# Nanobody mutations against a DUF4232 domain-containing protein

The target was a DUF4232 domain-containing protein from Pseudofrankia.

Target sequence: MTVTACDGGDGSSVEPPVGTSTAGTSEPATPGTGGPTSPTGSASQGSGVGTTRPPTTAPAVPTCAASVLAAAIAGSEGAAGTVYTRITLTNNSSARCTLRGYPGASFADAAGNQLGAPADRTGNAGAAVVLAGGGKAEFTVLIAQTGALPGCDTPAGSTSAANLRVYPPDNTVALLVPMPQGQLACKSPSIHQLRVTSVAASR

Starting nanobody, numbered sequentially along the chain: QVQLVESGGGLVRTGGSLRLSCAASGSTSGNLETKWYRQAPGLQREWIATIENPRNTYYASSVEGRFTGSRENEETVYLYLNNLEPEDTAVYYCEVFDFDSFRSYWGQGTQVTVSS

Co-folded model of the target and the binder:
Amino acid sequence: MTVTACDGGDGSSVEPPVGTSTAGTSEPATPGTGGPTSPTGSASQGSGVGTTRPPTTAPAVPTCAASVLAAAIAGSEGAAGTVYTRITLTNNSSARCTLRGYPGASFADAAGNQLGAPADRTGNAGAAVVLAGGGKAEFTVLIAQTGALPGCDTPAGSTSAANLRVYPPDNTVALLVPMPQGQLACKSPSIHQLRVTSVAASR
Amino acid sequence: QVQLVESGGGLVRTGGSLRLSCAASGSTSGNLETKWYRQAPGLQREWIATIENPRNTYYASSVEGRFTGSRENEETVYLYLNNLEPEDTAVYYCEVFDFDSFRSYWGQGTQVTVSS
């Protein structure tokens, strides 16, 4: 009796070798730690006054907060295996604000739970976009069709996506963009269905 | 308006190599995604490679390990066809998606013929 088990058991959990996860990390603000200690003592004469202060610059235009932005699908274009979806971010406030860099994006179910992996970055980094009140920026979400993705090309590997969750650059609060009926999300968090471009000025 | 020119096709023997190019000219910002396809006689057009900006490349299993794509610059992409077989005989097309105009553009194709 000969029993031979051939097991090519391979973890395809290896992340794609996308070597572009450098730079562009936003840091959340952290509250300071309260710790009052006043050493009484002779004031040390620190580095002094003796250097000219840099000139005061013009006030910086603040980053657009998600709370003043509205996100919407502005159009889509299909190519083999990929749907390119244009998203606009509209400044609904009356004040100017700036967007720079890559939005975050992921699919979500109707309850808002994330489906599958968050989007990877693609394309050239863009310059900052200053939005006046009512102004628009845009970016593209590249959606791989589940039928073209091994592991997502069966009913068990995919599910309906209700929304796209969009995090404007440097924001931790998402905007929800309703997806068309029938949009499928790849369930596996190891399969990278989504990519996003950096924001650019809209026409 | 983007104009595409494929070139580099020709007749080559089995085991030979060719370099195809896809040159996009016009008023582009260089924010492009390039895909390669081929169509053999009597068959449907087949996707074979995607070259993303800046550096990601993807291949169909039928050509993986033999074909290599690279971006020369913002307007020009190459596809290196190595260890060619008669089954690789086809018209090769590039498609460019321009993120700024939000449009796809196609070339007219370049013929590759692999002889025994």

All structures here were computer models of the target with the binder, and all binding outcomes were predicted from them, not measured.

## Round 1: E33L

With E33L in the binder's CDR1, predicted affinity fell. The mutation replaced a negative charge with a branched hydrocarbon side chain. Neither this variant nor the starting nanobody could be placed reliably on the target, so no contact explained the drop, and the start remained the parent sequence.

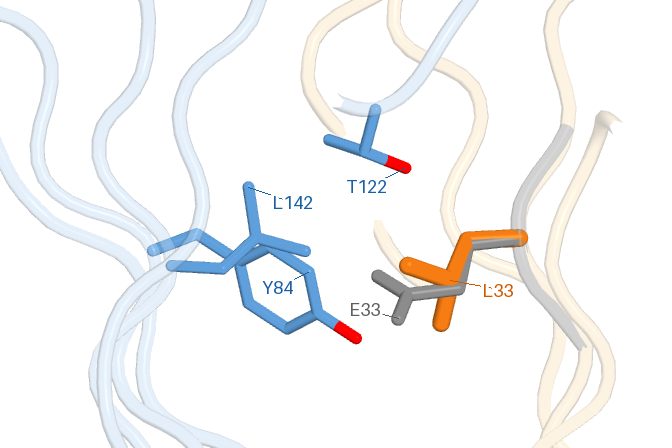
E33L near target Tyr84, Thr122 and Leu142, with the old side chain gray, the new one orange and the target's residues blue. Each close-up shows one of several predicted models, with close polar atoms joined by dashes; the text follows the consensus of the predictions, so the two can differ.

## Round 2: F102W

F102W in CDR3 scored below the parent sequence. Tryptophan offered a larger aromatic surface and a hydrogen-bond donor, but the binder's position stayed uncertain and the mutation was dropped.

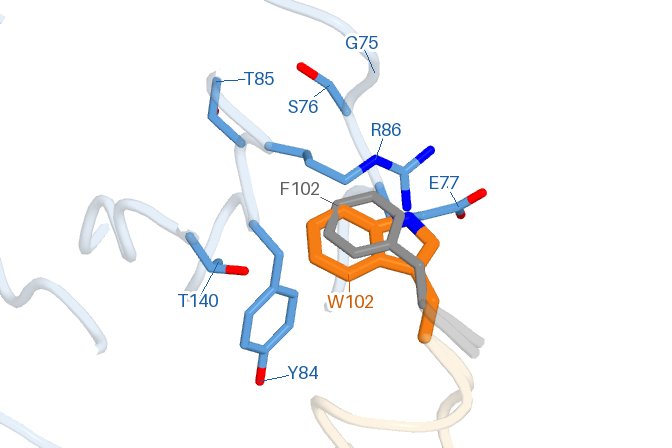
F102W with target Gly75 to Glu77, Tyr84 to Arg86 and Thr140.

## Round 3: F99Y

F99Y, also in CDR3, weakened predicted binding and was discarded. It added only a hydroxyl to the ring, and without a dependable model there was no telling what that group faced.

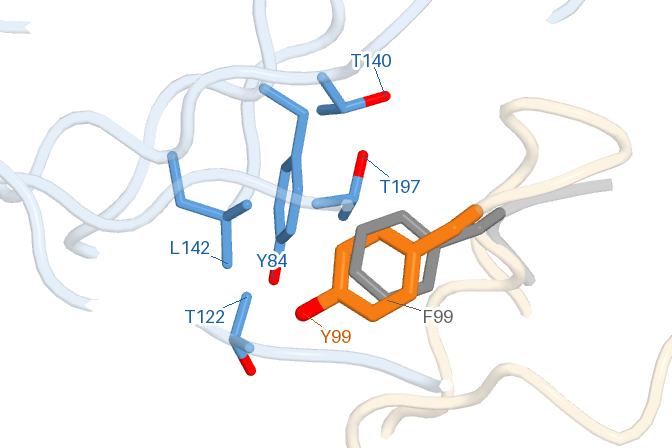
F99Y beside target Tyr84, Thr140 and Leu142.

## Round 4: G30A and F97W

When G30A in CDR1 was paired with F97W in CDR3, computed binding went down. Alanine restricted backbone freedom and tryptophan added bulk, but their effects could not be separated and the complex remained ill-defined. Neither was kept.

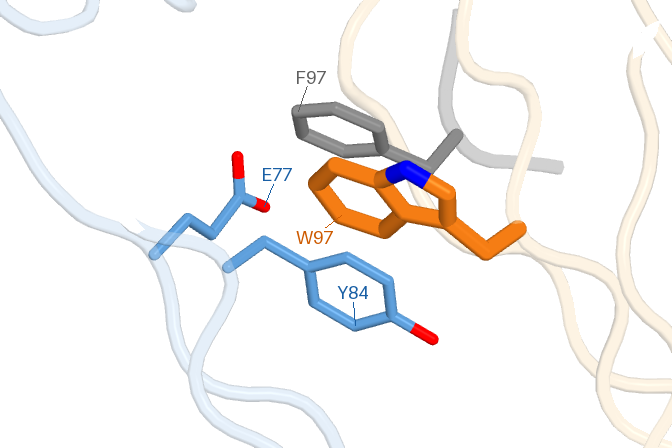
F97W with target Glu77 and Tyr84.

## Round 5: Y58W

Y58W in CDR2 lowered predicted affinity. Exchanging the phenol for a broader indole ring gave the binder no settled place on the target, so Tyr58 stayed.

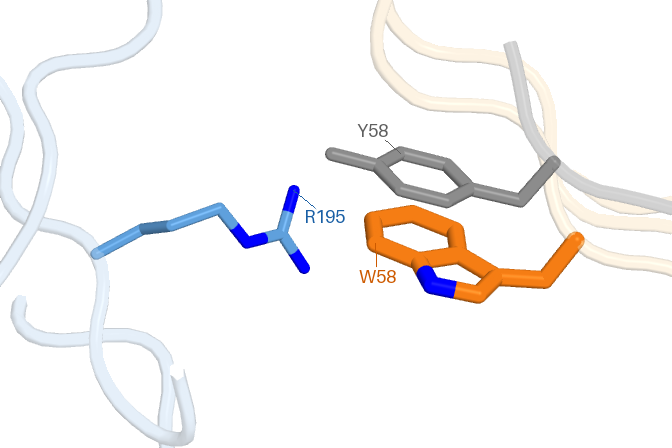
Y58W near target Arg195.

## Round 6: D100F and F102S

The CDR3 pair D100F and F102S scored below the parent sequence and was set aside. Together the mutations moved an aromatic ring two positions earlier and removed a negative charge. The model was again too uncertain to supply a reason.

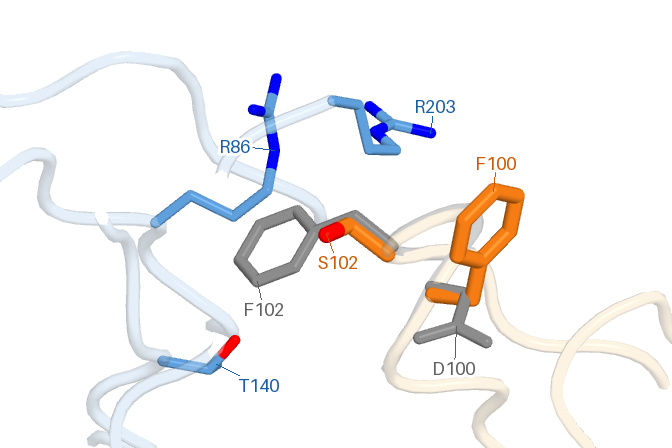
D100F and F102S with target Arg86, Thr140 and Arg203.

## Round 7: N56D and F102Y

Predicted binding was weaker with N56D in CDR2 and F102Y in CDR3. Both mutations roughly preserved shape, one adding a charge and the other a hydroxyl. No trustworthy contacts emerged, and the parent sequence stood.

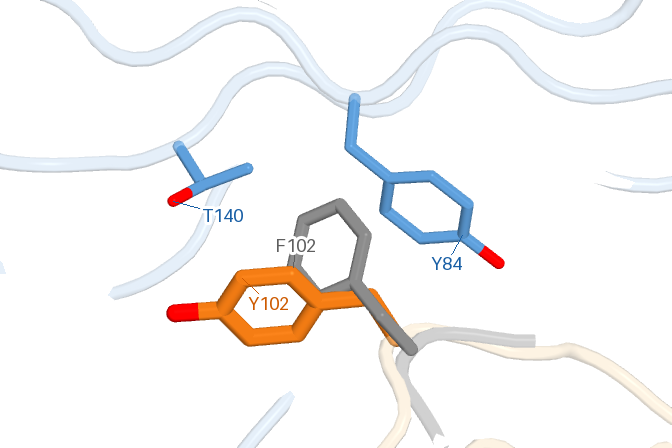
F102Y beside target Tyr84 and Thr140.

## Round 8: F97Y and F99S

With F97Y and F99S, computed binding went down. The pair made CDR3 more polar and removed one of its rings, but left the binder's orientation unresolved. Both mutations were abandoned.

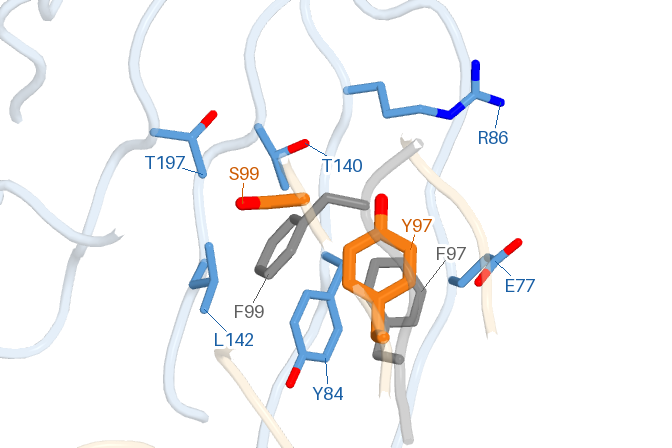
F97Y and F99S among target Glu77, Tyr84, Thr140 and Leu142.

## Round 9: F99L

F99L in CDR3 reduced predicted affinity and was not adopted. Leucine kept the position hydrophobic while replacing a flat ring with a smaller, branched group. As with the parent sequence, there was no reliable complex to interpret.

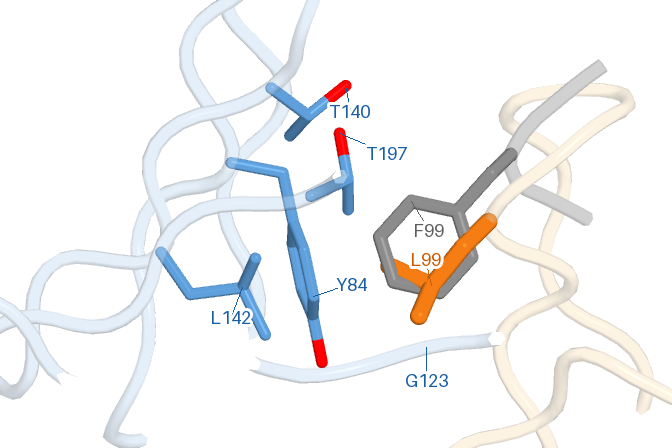
F99L with target Tyr84, Gly123, Thr140, Leu142 and Thr197.

## Round 10: S104R

With S104R in CDR3, predicted affinity rose sharply. The binder, which had no settled position with Ser104, now took up a defined one. Its Arg104 hydrogen-bonded to the backbone of target Gly78 and lay against Ala79.

These small target residues belonged to a strand that also carried Glu77. Arginine plausibly suited it because a long, positive side chain could reach exposed backbone and complement the nearby acid. As the only change, S104R accounted for the gain, and the variant became the parent sequence.

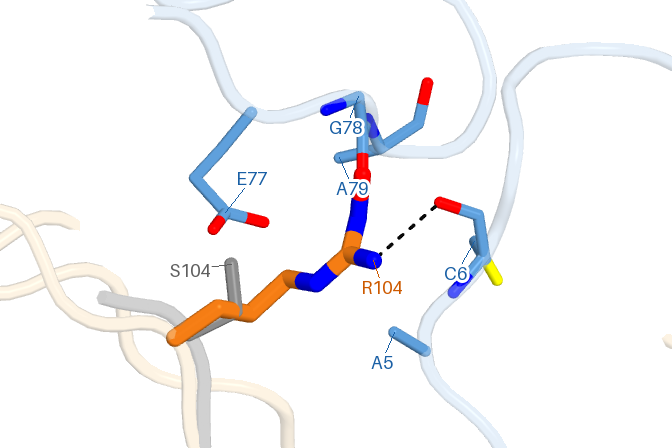
S104R beside target Glu77, Gly78 and Ala79.

## Round 11: N56Y and F99L

Combining N56Y in CDR2 with F99L in CDR3 greatly improved the modelled interface. Binder Asn56 had only grazed target Ser21 and Thr22, whereas Tyr56 hydrogen-bonded to Asp120 and rested against both Asp120 and Arg195. Binder Phe99 had contacted target Tyr84, Gly123, Thr140, Leu142 and Thr197. Leu99 kept the hydrophobic packing on Tyr84 and Leu142 and made a backbone hydrogen bond to Thr140.

The binder also shifted. Its Trp47 met target Ala80 and its Phe102 met Thr140, while its Gly30, Asn31 and Asn53 lost contact with target Asn124. The smaller leucine may have let CDR3 sit better, but F99L alone had not helped the starting sequence, and neither mutation could be credited separately. Both were carried forward.

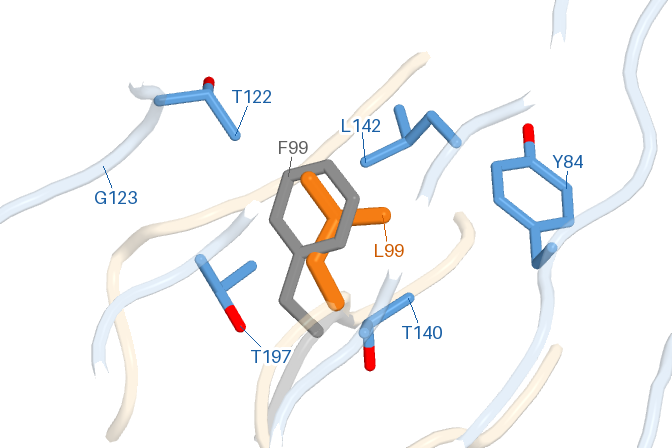
F99L among target Tyr84, Thr140, Leu142 and Thr197.

## Round 12: Y59I and R104E

Y59I in CDR2 with R104E in CDR3 scored far below the parent sequence. Neither residue at binder position 59 touched the target consistently. Arg104, however, had by now formed a salt bridge with target Glu77 alongside its hydrogen bond to the Gly78 backbone. Glu104 lost both, instead contacting Ala79 and hydrogen-bonding to the Ala80 backbone.

As the binder moved, its Asn31, Tyr37 and Glu95 gained contacts, but Lys35, Trp47 and Tyr56 lost their packing on target Ala79, Ala80 and Arg195, respectively. Reversing the charge opposite Glu77 was the likelier cause, although Y59I could have contributed. The pair was rejected.

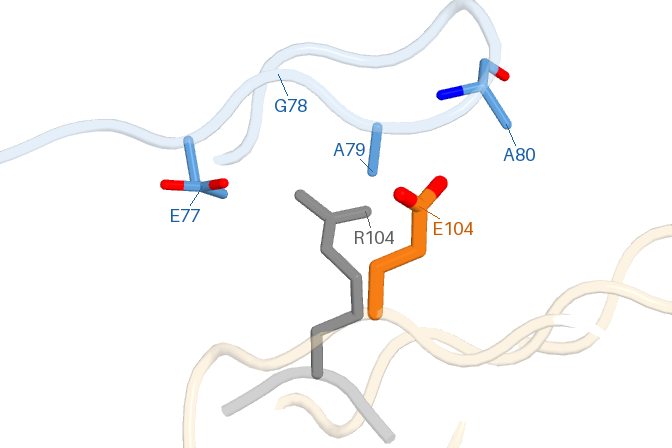
R104E along target Glu77, Gly78, Ala79 and Ala80.

## Round 13: Y58N and F102P

Computed binding went down steeply with Y58N in CDR2 and F102P in CDR3. In the parent sequence, Tyr58 had touched target Val3, and Phe102 had spread across Gly75 to Glu77, Tyr84 to Arg86 and Thr140. The variant could no longer be placed with confidence.

Proline could not supply that broad, flat surface and may also have distorted the loop. Losing Phe102 therefore seemed the greater cost, though the two mutations were not tested apart. Both aromatic residues were retained.

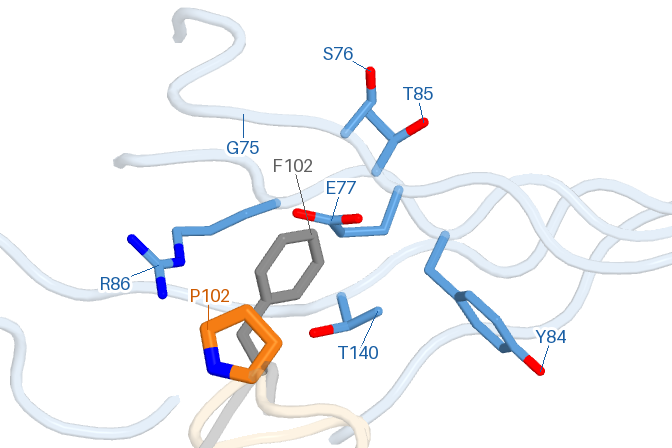
F102P with target Gly75 to Glu77, Tyr84 to Arg86 and Thr140.

## Round 14: Y56K and S101K

Y56K in CDR2 and S101K in CDR3 together strengthened predicted binding. Lys56 made no lasting target contact, giving up the interactions of Tyr56 with Asp120 and Arg195. Lys101, like the serine before it, only brushed target Arg86. The binder shifted, and its Asp100 gained a backbone hydrogen bond to Arg86.

The lysines' own contacts did not explain the gain, which may have come indirectly through the shift or the added positive charge. The contacts of Tyr56 had evidently been dispensable. This variant became the parent sequence.

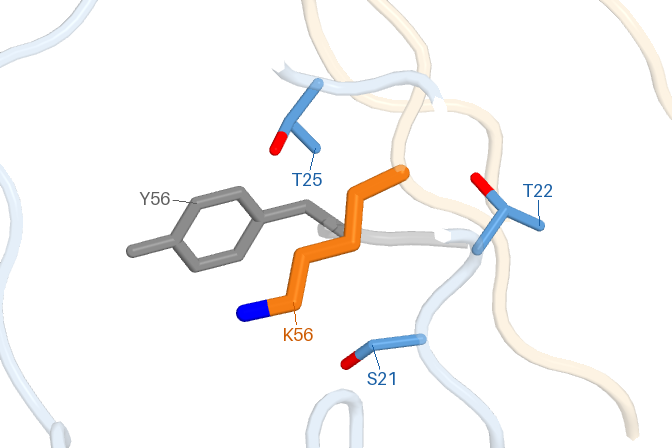
Y56K near target Ser21, Thr22 and Thr25.

## Round 15: D100R and R104D

With D100R and R104D in CDR3, the modelled interface deteriorated severely. The binder adopted a different orientation, in which Arg100 lacked the backbone hydrogen bond to target Arg86 and merely skimmed Arg203. Asp104 rested on target Ala79, with neither the Glu77 salt bridge nor the Gly78 hydrogen bond.

In the parent's orientation, each mutation would have put a charge near a like charge on the target. The result echoed round 12 in suggesting that position 104 needed to be positive, although D100R may have shared the blame. Neither was carried forward.

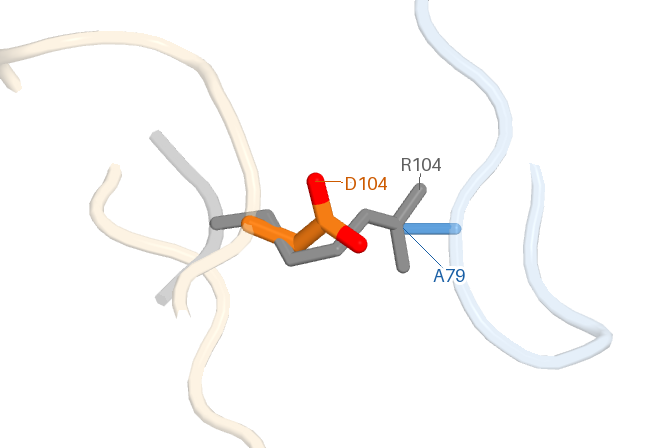
R104D beside target Ala79.

## Round 16: Y59L and F97L

Predicted affinity fell a long way with Y59L in CDR2 and F97L in CDR3. Position 59 again had no stable target contact. Binder Phe97 had lain against target Glu77 and Tyr84, but Leu97 reached only Tyr84. The binder shifted, losing the hydrogen bonds from its Lys35 to target Thr82 and from its Asp100 to Arg86.

Leucine was probably too small to span both target residues, though an indirect role for Tyr59 could not be excluded. The parent sequence was kept.

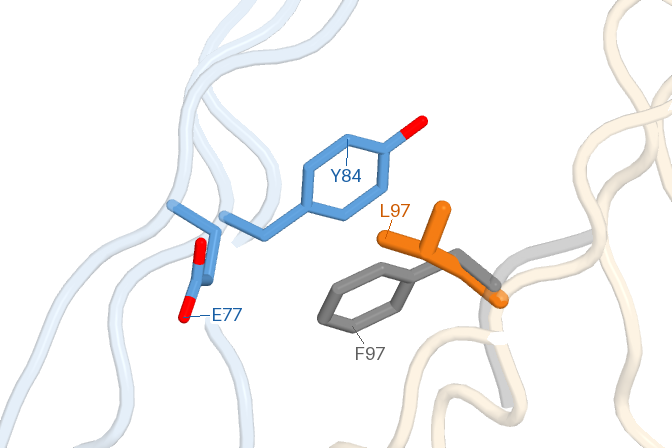
F97L with target Glu77 and Tyr84.

## The best design and what the target favored

The round 14 design was the best overall. It differed from the start by N56K, F99L, S101K and S104R, had a confidently modelled interface, and was predicted to bind far more strongly.

Final sequence: QVQLVESGGGLVRTGGSLRLSCAASGSTSGNLETKWYRQAPGLQREWIATIENPRKTYYASSVEGRFTGSRENEETVYLYLNNLEPEDTAVYYCEVFDLDKFRRYWGQGTQVTVSS

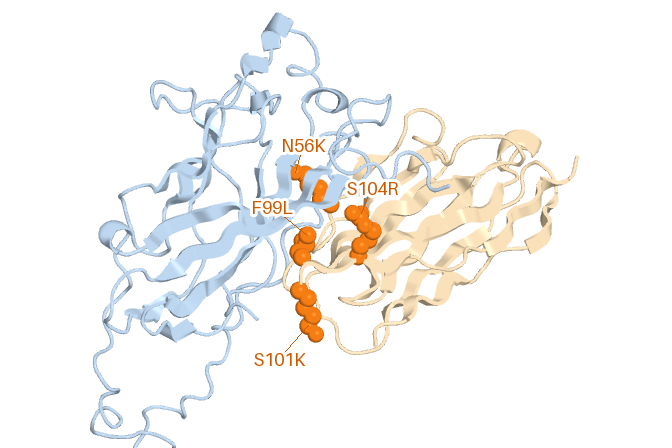
The final complex, with the target pale blue, the binder pale orange and the side chains that differ from the start as orange spheres.

The predictions favored a binder whose CDR3 covered the target's strands around Glu77 and Tyr84. The clearest preference was for a long, positive side chain at binder position 104, where arginine paired with Glu77 and bonded to the Gly78 backbone. Phenylalanines at 97 and 102 provided broad packing against both Glu77 and Tyr84, and leucine at 99 made a compact hydrophobic contact with Tyr84 and Leu142. Backbone hydrogen bonds joined binder Leu99 and Asp100 to target Thr140 and Arg86.

Around this core, binder Glu33 and Glu52 formed salt bridges with target Arg195, and Glu33 also hydrogen-bonded to Tyr84. Binder Lys35 and framework residues Tyr37 and Trp47 gathered around target Ala80, while Asn31 and Tyr58 touched Gly123 and Val18. Most of these supporting residues were never varied, and the lysines at 56 and 101 had no clear direct role.

The predictions argued against an acid at binder position 104, a smaller side chain at 97, arginine at 100 and replacement of Phe102, although much of that evidence came from paired mutations. They favored keeping a positive charge opposite target Glu77, negative charges opposite Arg195, and close hydrophobic packing over Tyr84.